Biochemist: Which surface does this minibinder cover on its target, a bacterial transcriptional regulator?

Target: MKARIGVMSEDLIRRHMTSVAAGNISHSKYLPTFWFTSLDEVSKLLCNENIELMLLMSREKPENLAELADISGHNTRKLSRTLHLLSSKGFIQIEKKDNTSRPVALFTDFEIILGKELEDTLQERYCA

Starting binder: SLSKEEINYAIFMKALKDKDSDLNKLYKFLESEDGEKLIKMVKEKKPEEINELHKEFDKELNQ

Co-folded model of the target and the binder:
């Protein structure tokens, strides 16, 4: 599962979303589906530690937070904060099963697109 | 009088203009089934019909 992440200014992101809602740009599996306003913002969320955590979750499929803490070696308090942040941004899902909460990674591969080529591609589609 | 798709579009556009909105949640909505339906509805309408949709939505909010 690949997450496609676009980095553009807030104004350009809003213009893109307006164009998508107007039907002027079709969704494409080649276009970003996650949007951030800076590479700094991306790196805070998708740092090496968090990416490795999601890969571990996909591989080991822990049944709860405690199992994930054991296999990752992470402090449970910090781990819980990280999981809620990743969940709030749509990179993991917390599955409610009976009386437990199972963290599930939604993505194991990440593509980050930024710069002039991205902006030109979207502007070209707006004009087309 | 407004359809579900028309209401969703008006709500979406107001949320998109809100500076404090969560842009990723709005984008996920566009990817949903409801988002696909609203996009189809918007593609079938003329610009003046979209303007009237916004006016009618604002009236219903004041009721």
């Amino acid at each position: 599962m690949k997450a496609r992440i676009g980095v553009m200014s807030e104004d350009l992101i809003r213009r893109h979303m307006t164009s998508v809602a107007a039907g002027n740009i079709s969704h494409s599996k080649y276009l970003p589906t996650f949007w951030f306003t800076s590479l700094d913002e991306v790196s805070k969320l998708l740092c090496n530690e968090n990416i490795e955590l999601m890969l571990l979750m996909s591989r080991e499929k822990p049944e709860n937070l405690a199992e994930l803490a054991d296999i990752s070696g992470h402090n449970t308090r910090k781990l819980s904060r990280t999981l809620h942040l990743l969940s709030s941004k749509g990179f993991i899902q917390i599955e409610k099963k009976d009386n437990t909460s199972r963290p599930v990674a939604l993505f194991t591969d990440f593509e980050i697109i930024l710069g002039k080529e991205l902006e030109d591609t979207l502007q070209e589609r707006y004009c087309a | 009088s407004l359809s579900k798709e028309e209401i969703n579009y008006a709500i979406f556009m107001k949320a998109l203009k809100d500076k404090d909105s969560d842009l990723n949640k709005l984008y996920k909505f566009l990817e949903s089934e409801d988002g696909e339906k609203l996009i189809k509805m918007v593609k079938e309408k003329k610009p003046e019909e979209i303007n009237e949709l916004h006016k009618e939505f604002d009236k219903e909010l004041n009721q």

Structural biologist: It covers a helical face of the target around M17, V20 and A21, a loop carrying H27 and T33, and a strand at F34 and W35. All structures and binding effects here are computed, not measured. I'll mark target residues as such; the rest are the binder's.

Biochemist: Is F12Y, S21N, L26P and L30S a predicted improvement on the start?

Structural biologist: No, a large step backward, with no reliable pose. Originally F12, L26 and L30 surround target M17, while S21 grazes target R14. Proline may disrupt helix 2 and serine removes nonpolar surface, but neither effect is isolated.

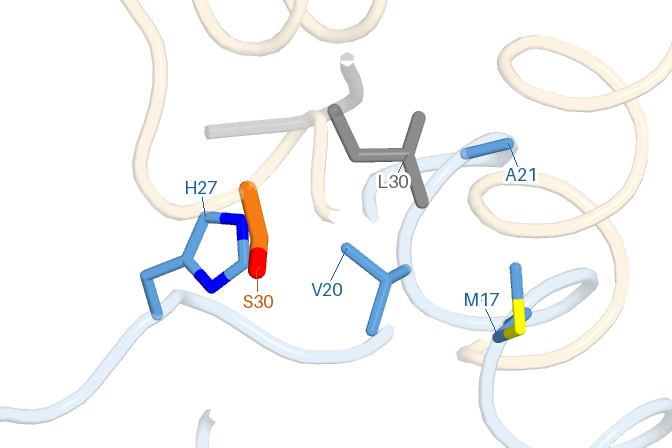
L30S laid onto the earlier pose near target M17, V20, A21 and H27, with the old side chain gray, the new orange and target residues blue. Here and below, any dashes link polar atoms that lie close in one sampled model; the text goes by what most predictions agree on, which may be fewer bonds.

Biochemist: Rate F12I with N24T as positive, negative or null for affinity.

Structural biologist: Negative, by prediction. F12 rests against target M17 and A21, whereas the smaller isoleucine only skims that alanine, a plausible cost. T24 keeps the hydrogen bond to target W35's backbone and adds packing against target F34.

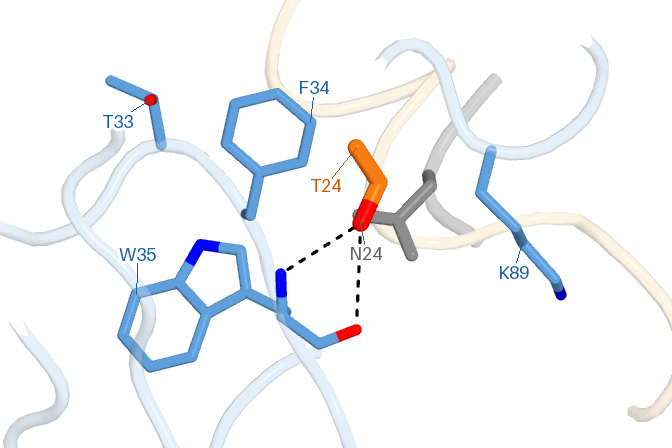
N24T beside target T33, F34, W35 and K89.

Biochemist: Do N24Q, L26V and Y27V leave affinity intact?

Structural biologist: No, predicted affinity drops sharply, and the binder's placement becomes uncertain. Y27 hydrogen-bonds to target H16 and lies against target M17, T33 and W35. Valine probably cannot span that patch, though the other substitutions also alter contact residues.

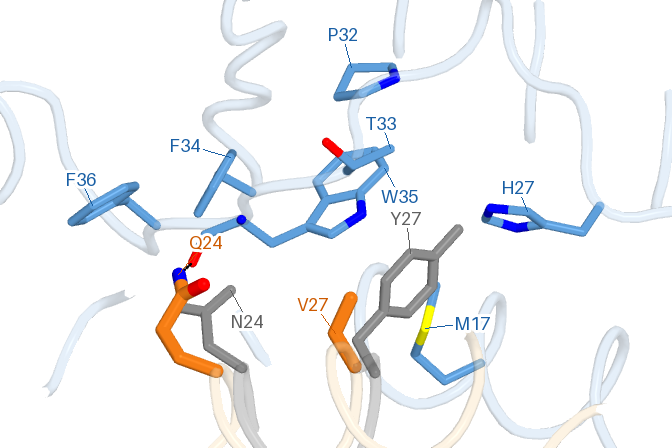
Y27V and N24Q near target M17, T33 and W35.

Biochemist: Would it bind better or worse after Y9R, D18N, L23I and L26V?

Structural biologist: Much worse, the prediction says, without a dependable pose. Both leucines contact target M17, and L23 also meets target I13 and R14. Beta-branched replacements may fit this helix poorly, but the blame could be shared.

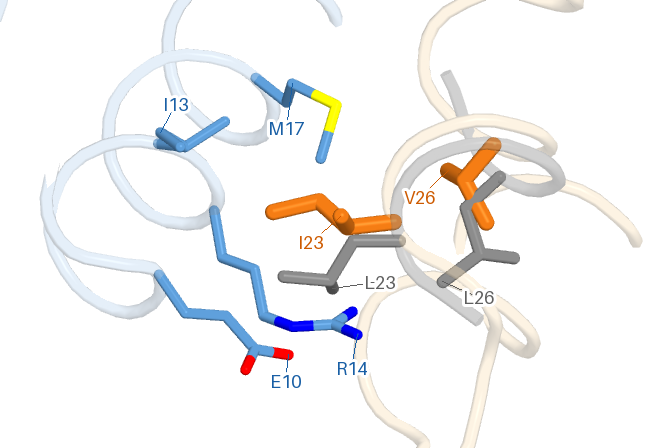
L23I and L26V near target E10, I13, R14 and M17.

Biochemist: Does A10K with E31M improve binding, or is it a liability?

Structural biologist: Neither; it's predicted to be neutral, so the start remains the current lead. Position 10 makes no lasting contact, and methionine lies against target H27 and T33 as glutamate does.

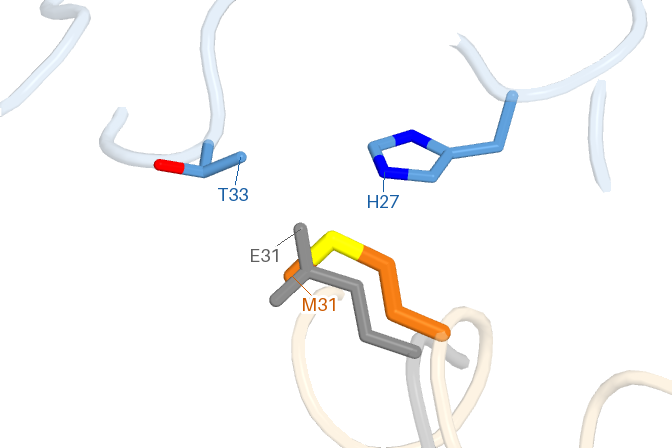
E31M beside target H27 and T33.

Biochemist: Do L16E, N24Y and E31L weaken or strengthen binding?

Structural biologist: They greatly weaken predicted binding, leaving no trustworthy pose. Glutamate puts charge where L16 nestles against target R14, M17 and T18, and tyrosine may crowd the strand that N24 bonds to. E31L's own effect is hidden.

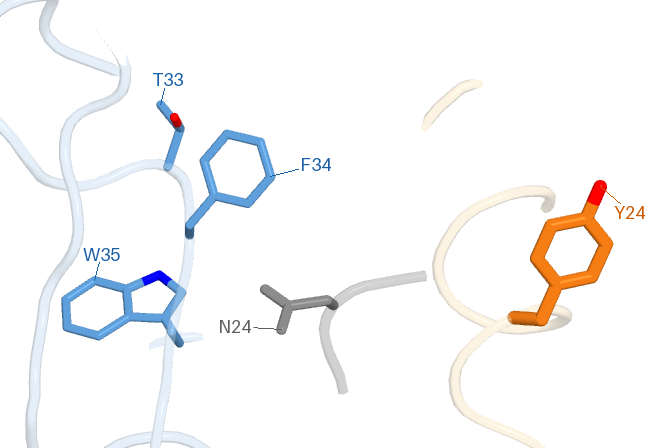
N24Y laid onto the earlier pose near target T33, F34 and W35.

Biochemist: Is K28L with K43R predicted to improve on the current lead?

Structural biologist: No, a step backward. K28 lies along target F34, while leucine only brushes target S88. R43 keeps the contact with target G23. The lost packing, including E31's against target T33, may explain the decline.

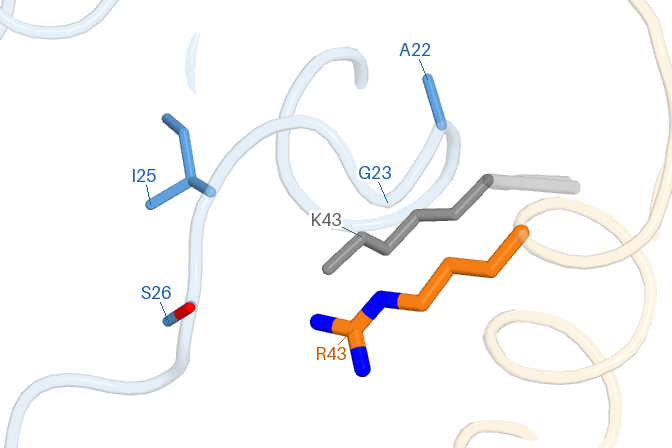
K43R near target A22, G23, I25 and S26.

Biochemist: Positive, negative or null for S21V with L38M?

Structural biologist: Positive, by prediction, and this becomes the current lead. Before and after, position 21 only grazes target R14, and position 38 target A21. K28 gains a hydrogen bond to target T33's backbone, so the benefit may be indirect.

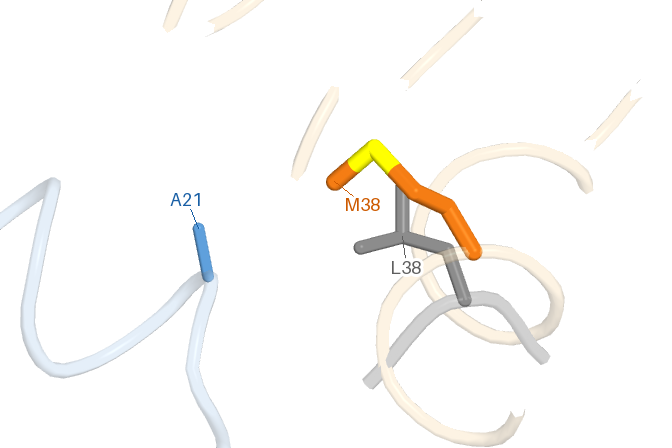
L38M beside target A21.

Biochemist: Is affinity intact after Y9A, D18Q, K19N and K28E?

Structural biologist: No, modelled affinity drops. Positions 18 and 19 keep their contacts, and A9 gives up only a marginal one. E28 loses both the bond to target T33 and the packing against target F34, making it the likeliest cause.

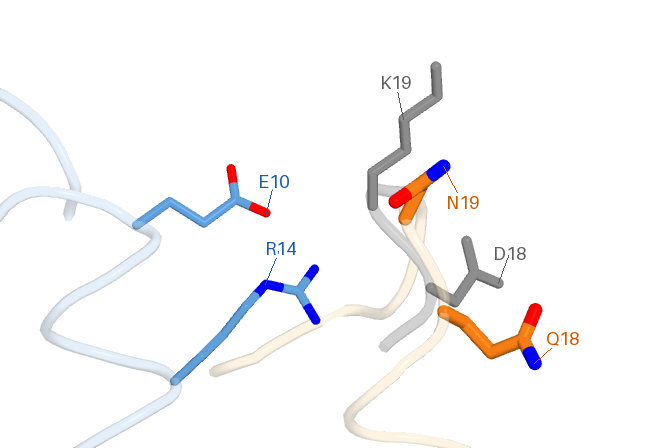
K19N and D18Q near target E10 and R14.

Biochemist: Better or worse after Y9A, N24T, E31L and F57Y?

Structural biologist: Better, as computed, and all are carried forward. T24 keeps the backbone bond to target W35 and packs against target F34. L31 covers target H27 as well as T33, and Y27 gains a hydrogen bond and packing with that histidine. These gains may outweigh hydrogen bonds lost by K28 and L30. A9 and Y57 make no steady contact.

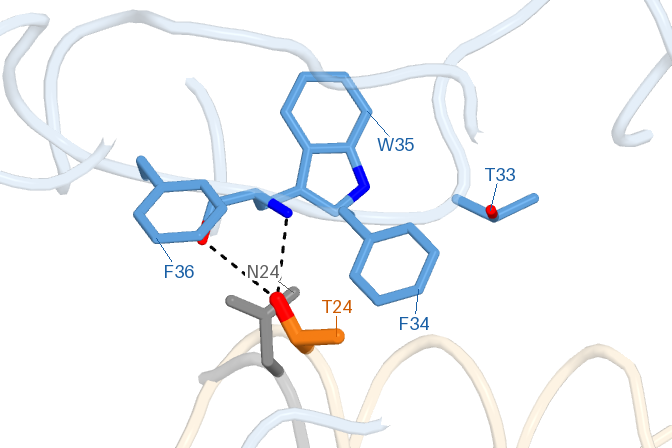
N24T beside target T33, F34, W35 and F36.

Biochemist: Is L26I with Y27W an improvement or a liability?

Structural biologist: A predicted liability. I26 still meets target M17. Tryptophan trades tyrosine's hydrogen bonds to target H16 and H27 for bonds to the target backbone at P32 and T33, while T24 loses its hold on the strand. The larger ring may displace its neighbours.

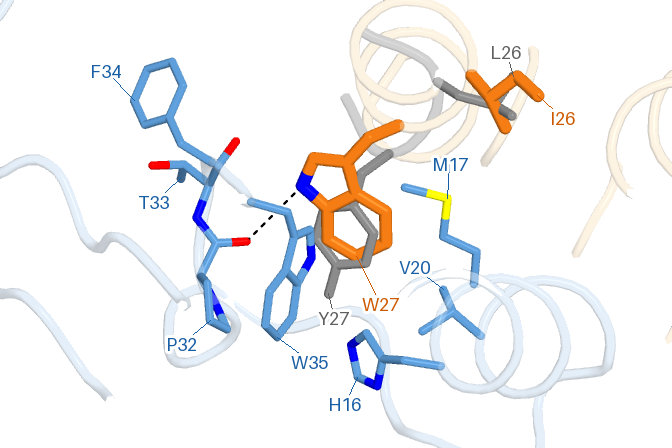
Y27W and L26I near target H16, M17, P32, T33 and W35.

Biochemist: Do A10V, D18K and K28Q weaken or strengthen binding?

Structural biologist: They strengthen predicted binding and join the current lead. Q28 exchanges packing against target F34 for a hydrogen bond to target T33's backbone, a natural partner for an amide. K18 keeps the backbone bond to target R14, and V10 makes no lasting contact. Q28 plausibly helps, but this step doesn't isolate it.

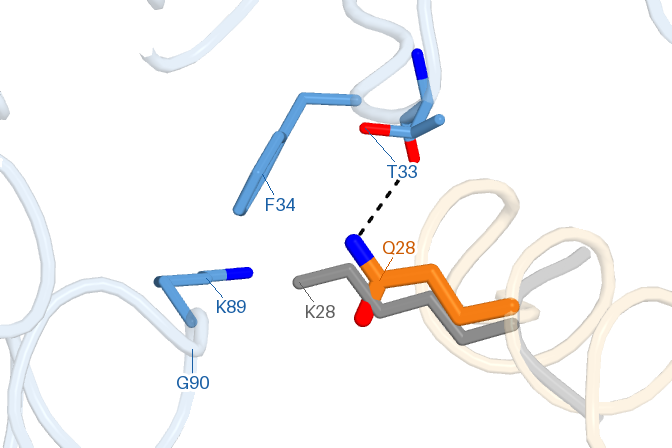
K28Q near target T33, F34, K89 and G90.

Biochemist: Are the reversions K18D and L31E a predicted improvement?

Structural biologist: No, a large step backward. D18 keeps the backbone bond, but E31 loses target T33, and Y27 loses its hydrogen bonds to target H16 and H27. Leucine may help seat the tyrosine, although the charge reversal at 18 could also matter.

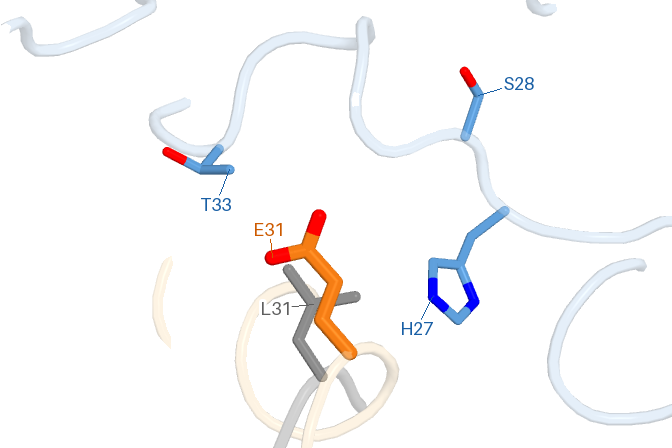
L31E beside target H27, S28 and T33.

Biochemist: How would you rate M13I, K19E and I39L for affinity?

Structural biologist: Strongly negative, by prediction. I39 covers target V20 and A21, whereas leucine keeps only the valine. L30 also loses target A21, and Y27 its bond to target H16, suggesting disturbed packing. I13's light touch on target A21 and E19's backbone bond to target R14 apparently don't compensate.

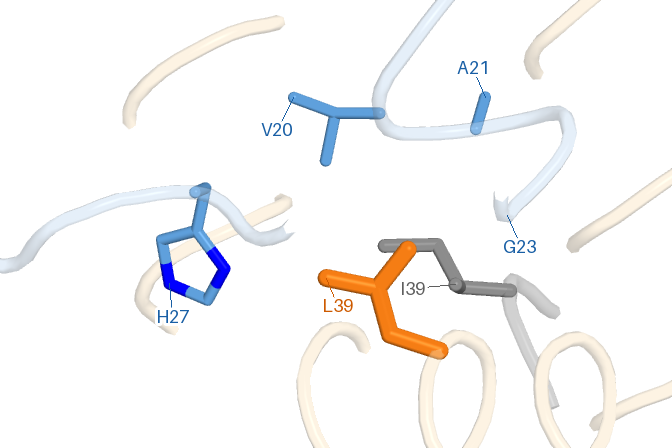
I39L near target V20, A21, G23 and H27.

Biochemist: Do L16T, K18Y, T24F and L30K leave affinity intact?

Structural biologist: No, computed affinity falls steeply, and no convincing pose emerges. L30 sits on target M17, V20 and A21, where burying a lysine should be costly. The other substitutions also alter contact residues, so the cause remains uncertain.

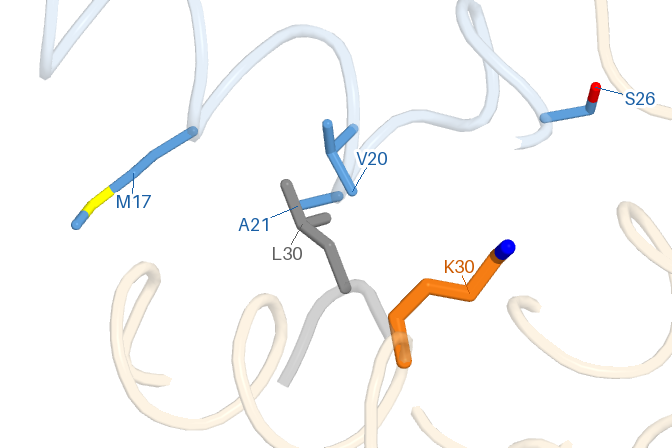
L30K near target M17, V20, A21 and S26.

Biochemist: Would it bind better or worse with T24N and K43R?

Structural biologist: Worse, according to the prediction. N24 keeps threonine's contacts with target F34 and W35 and adds a bond to target K89's backbone. Position 43 stays marginal, near target A22 and G23. The contacts don't explain this loss.

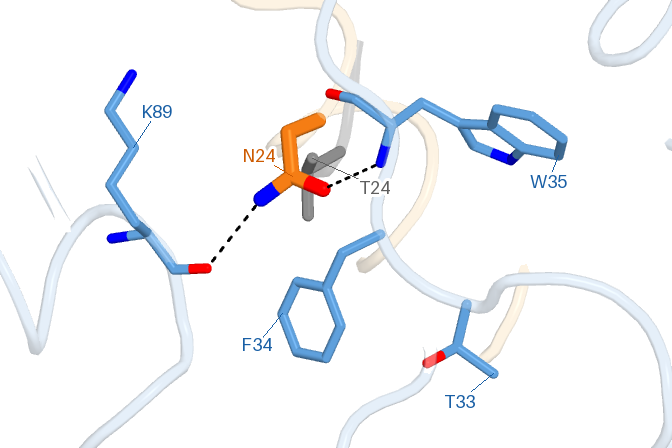
T24N beside target T33, F34, W35 and K89.

Biochemist: Do T24N, Q28K and L31Q improve binding, or are they a liability?

Structural biologist: A major predicted liability. N24 loses target F34, and K28 loses the bond to target T33's backbone. Q31 bonds there instead, but both it and Y27 let go of target H27. That again suggests leucine supports the tyrosine.

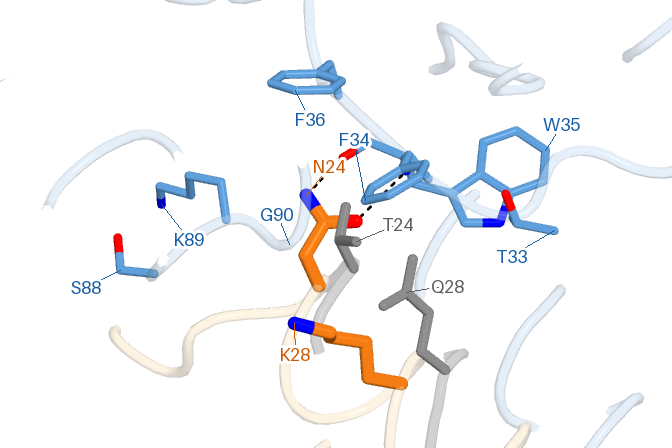
T24N and Q28K near target T33, F34, W35 and G90.

Biochemist: Does K17E with I39Q weaken or strengthen binding?

Structural biologist: It weakens modelled binding. Position 17 still grazes target R14, and Q39 still meets target V20 and A21, so contacts alone don't explain it. A polar amide may suit that nonpolar patch less well.

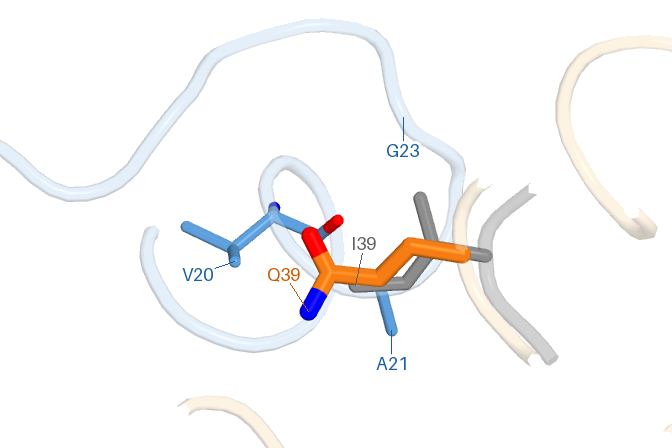
I39Q near target V20, A21 and G23.

Biochemist: Which design comes out best overall?

Structural biologist: The one carrying Y9A, A10V, D18K, S21V, N24T, K28Q, E31L, L38M and F57Y. It is predicted to bind far better than the start, with a confidently modelled interface.

Final binder: SLSKEEINAVIFMKALKKKDVDLTKLYQFLLSEDGEKMIKMVKEKKPEEINELHKEYDKELNQ

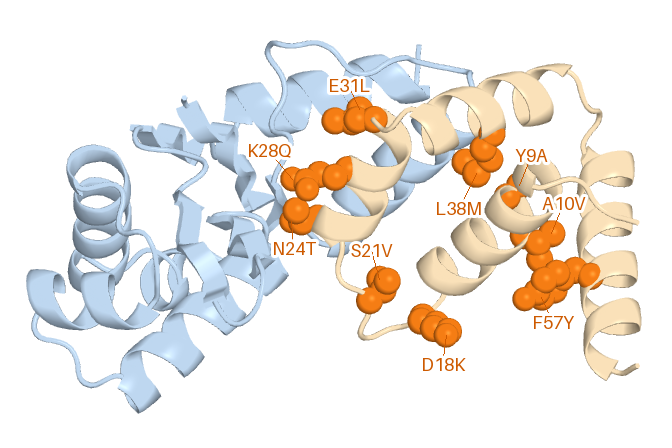
The final complex, with the target pale blue, the binder pale orange and side chains differing from the start as orange spheres.

Biochemist: So what does this target want from a binder?

Structural biologist: The predictions favor nonpolar cover for its helix: F12, L16, L23, L30 and I39 over target I13, M17, T18, V20 and A21. They favor tyrosine at 27, whose ring packs centrally while it hydrogen-bonds to target H16 and H27, with leucine nearby at 31. Along the target backbone at W35 and T33, they favor neutral hydrogen-bonding side chains, T24 and Q28. Backbone bonds from positions 16 and 18 to target R14, and a salt bridge from D22 to target K89, complete the interface.

They disfavor variants with polar or charged replacements at 16, 30 or 39, proline in helix 2, aromatics at 24, or valine or tryptophan at 27. Even conservative swaps at 23, 26 and 39 accompany losses. Because every step combines substitutions, these preferences for individual positions remain inferences.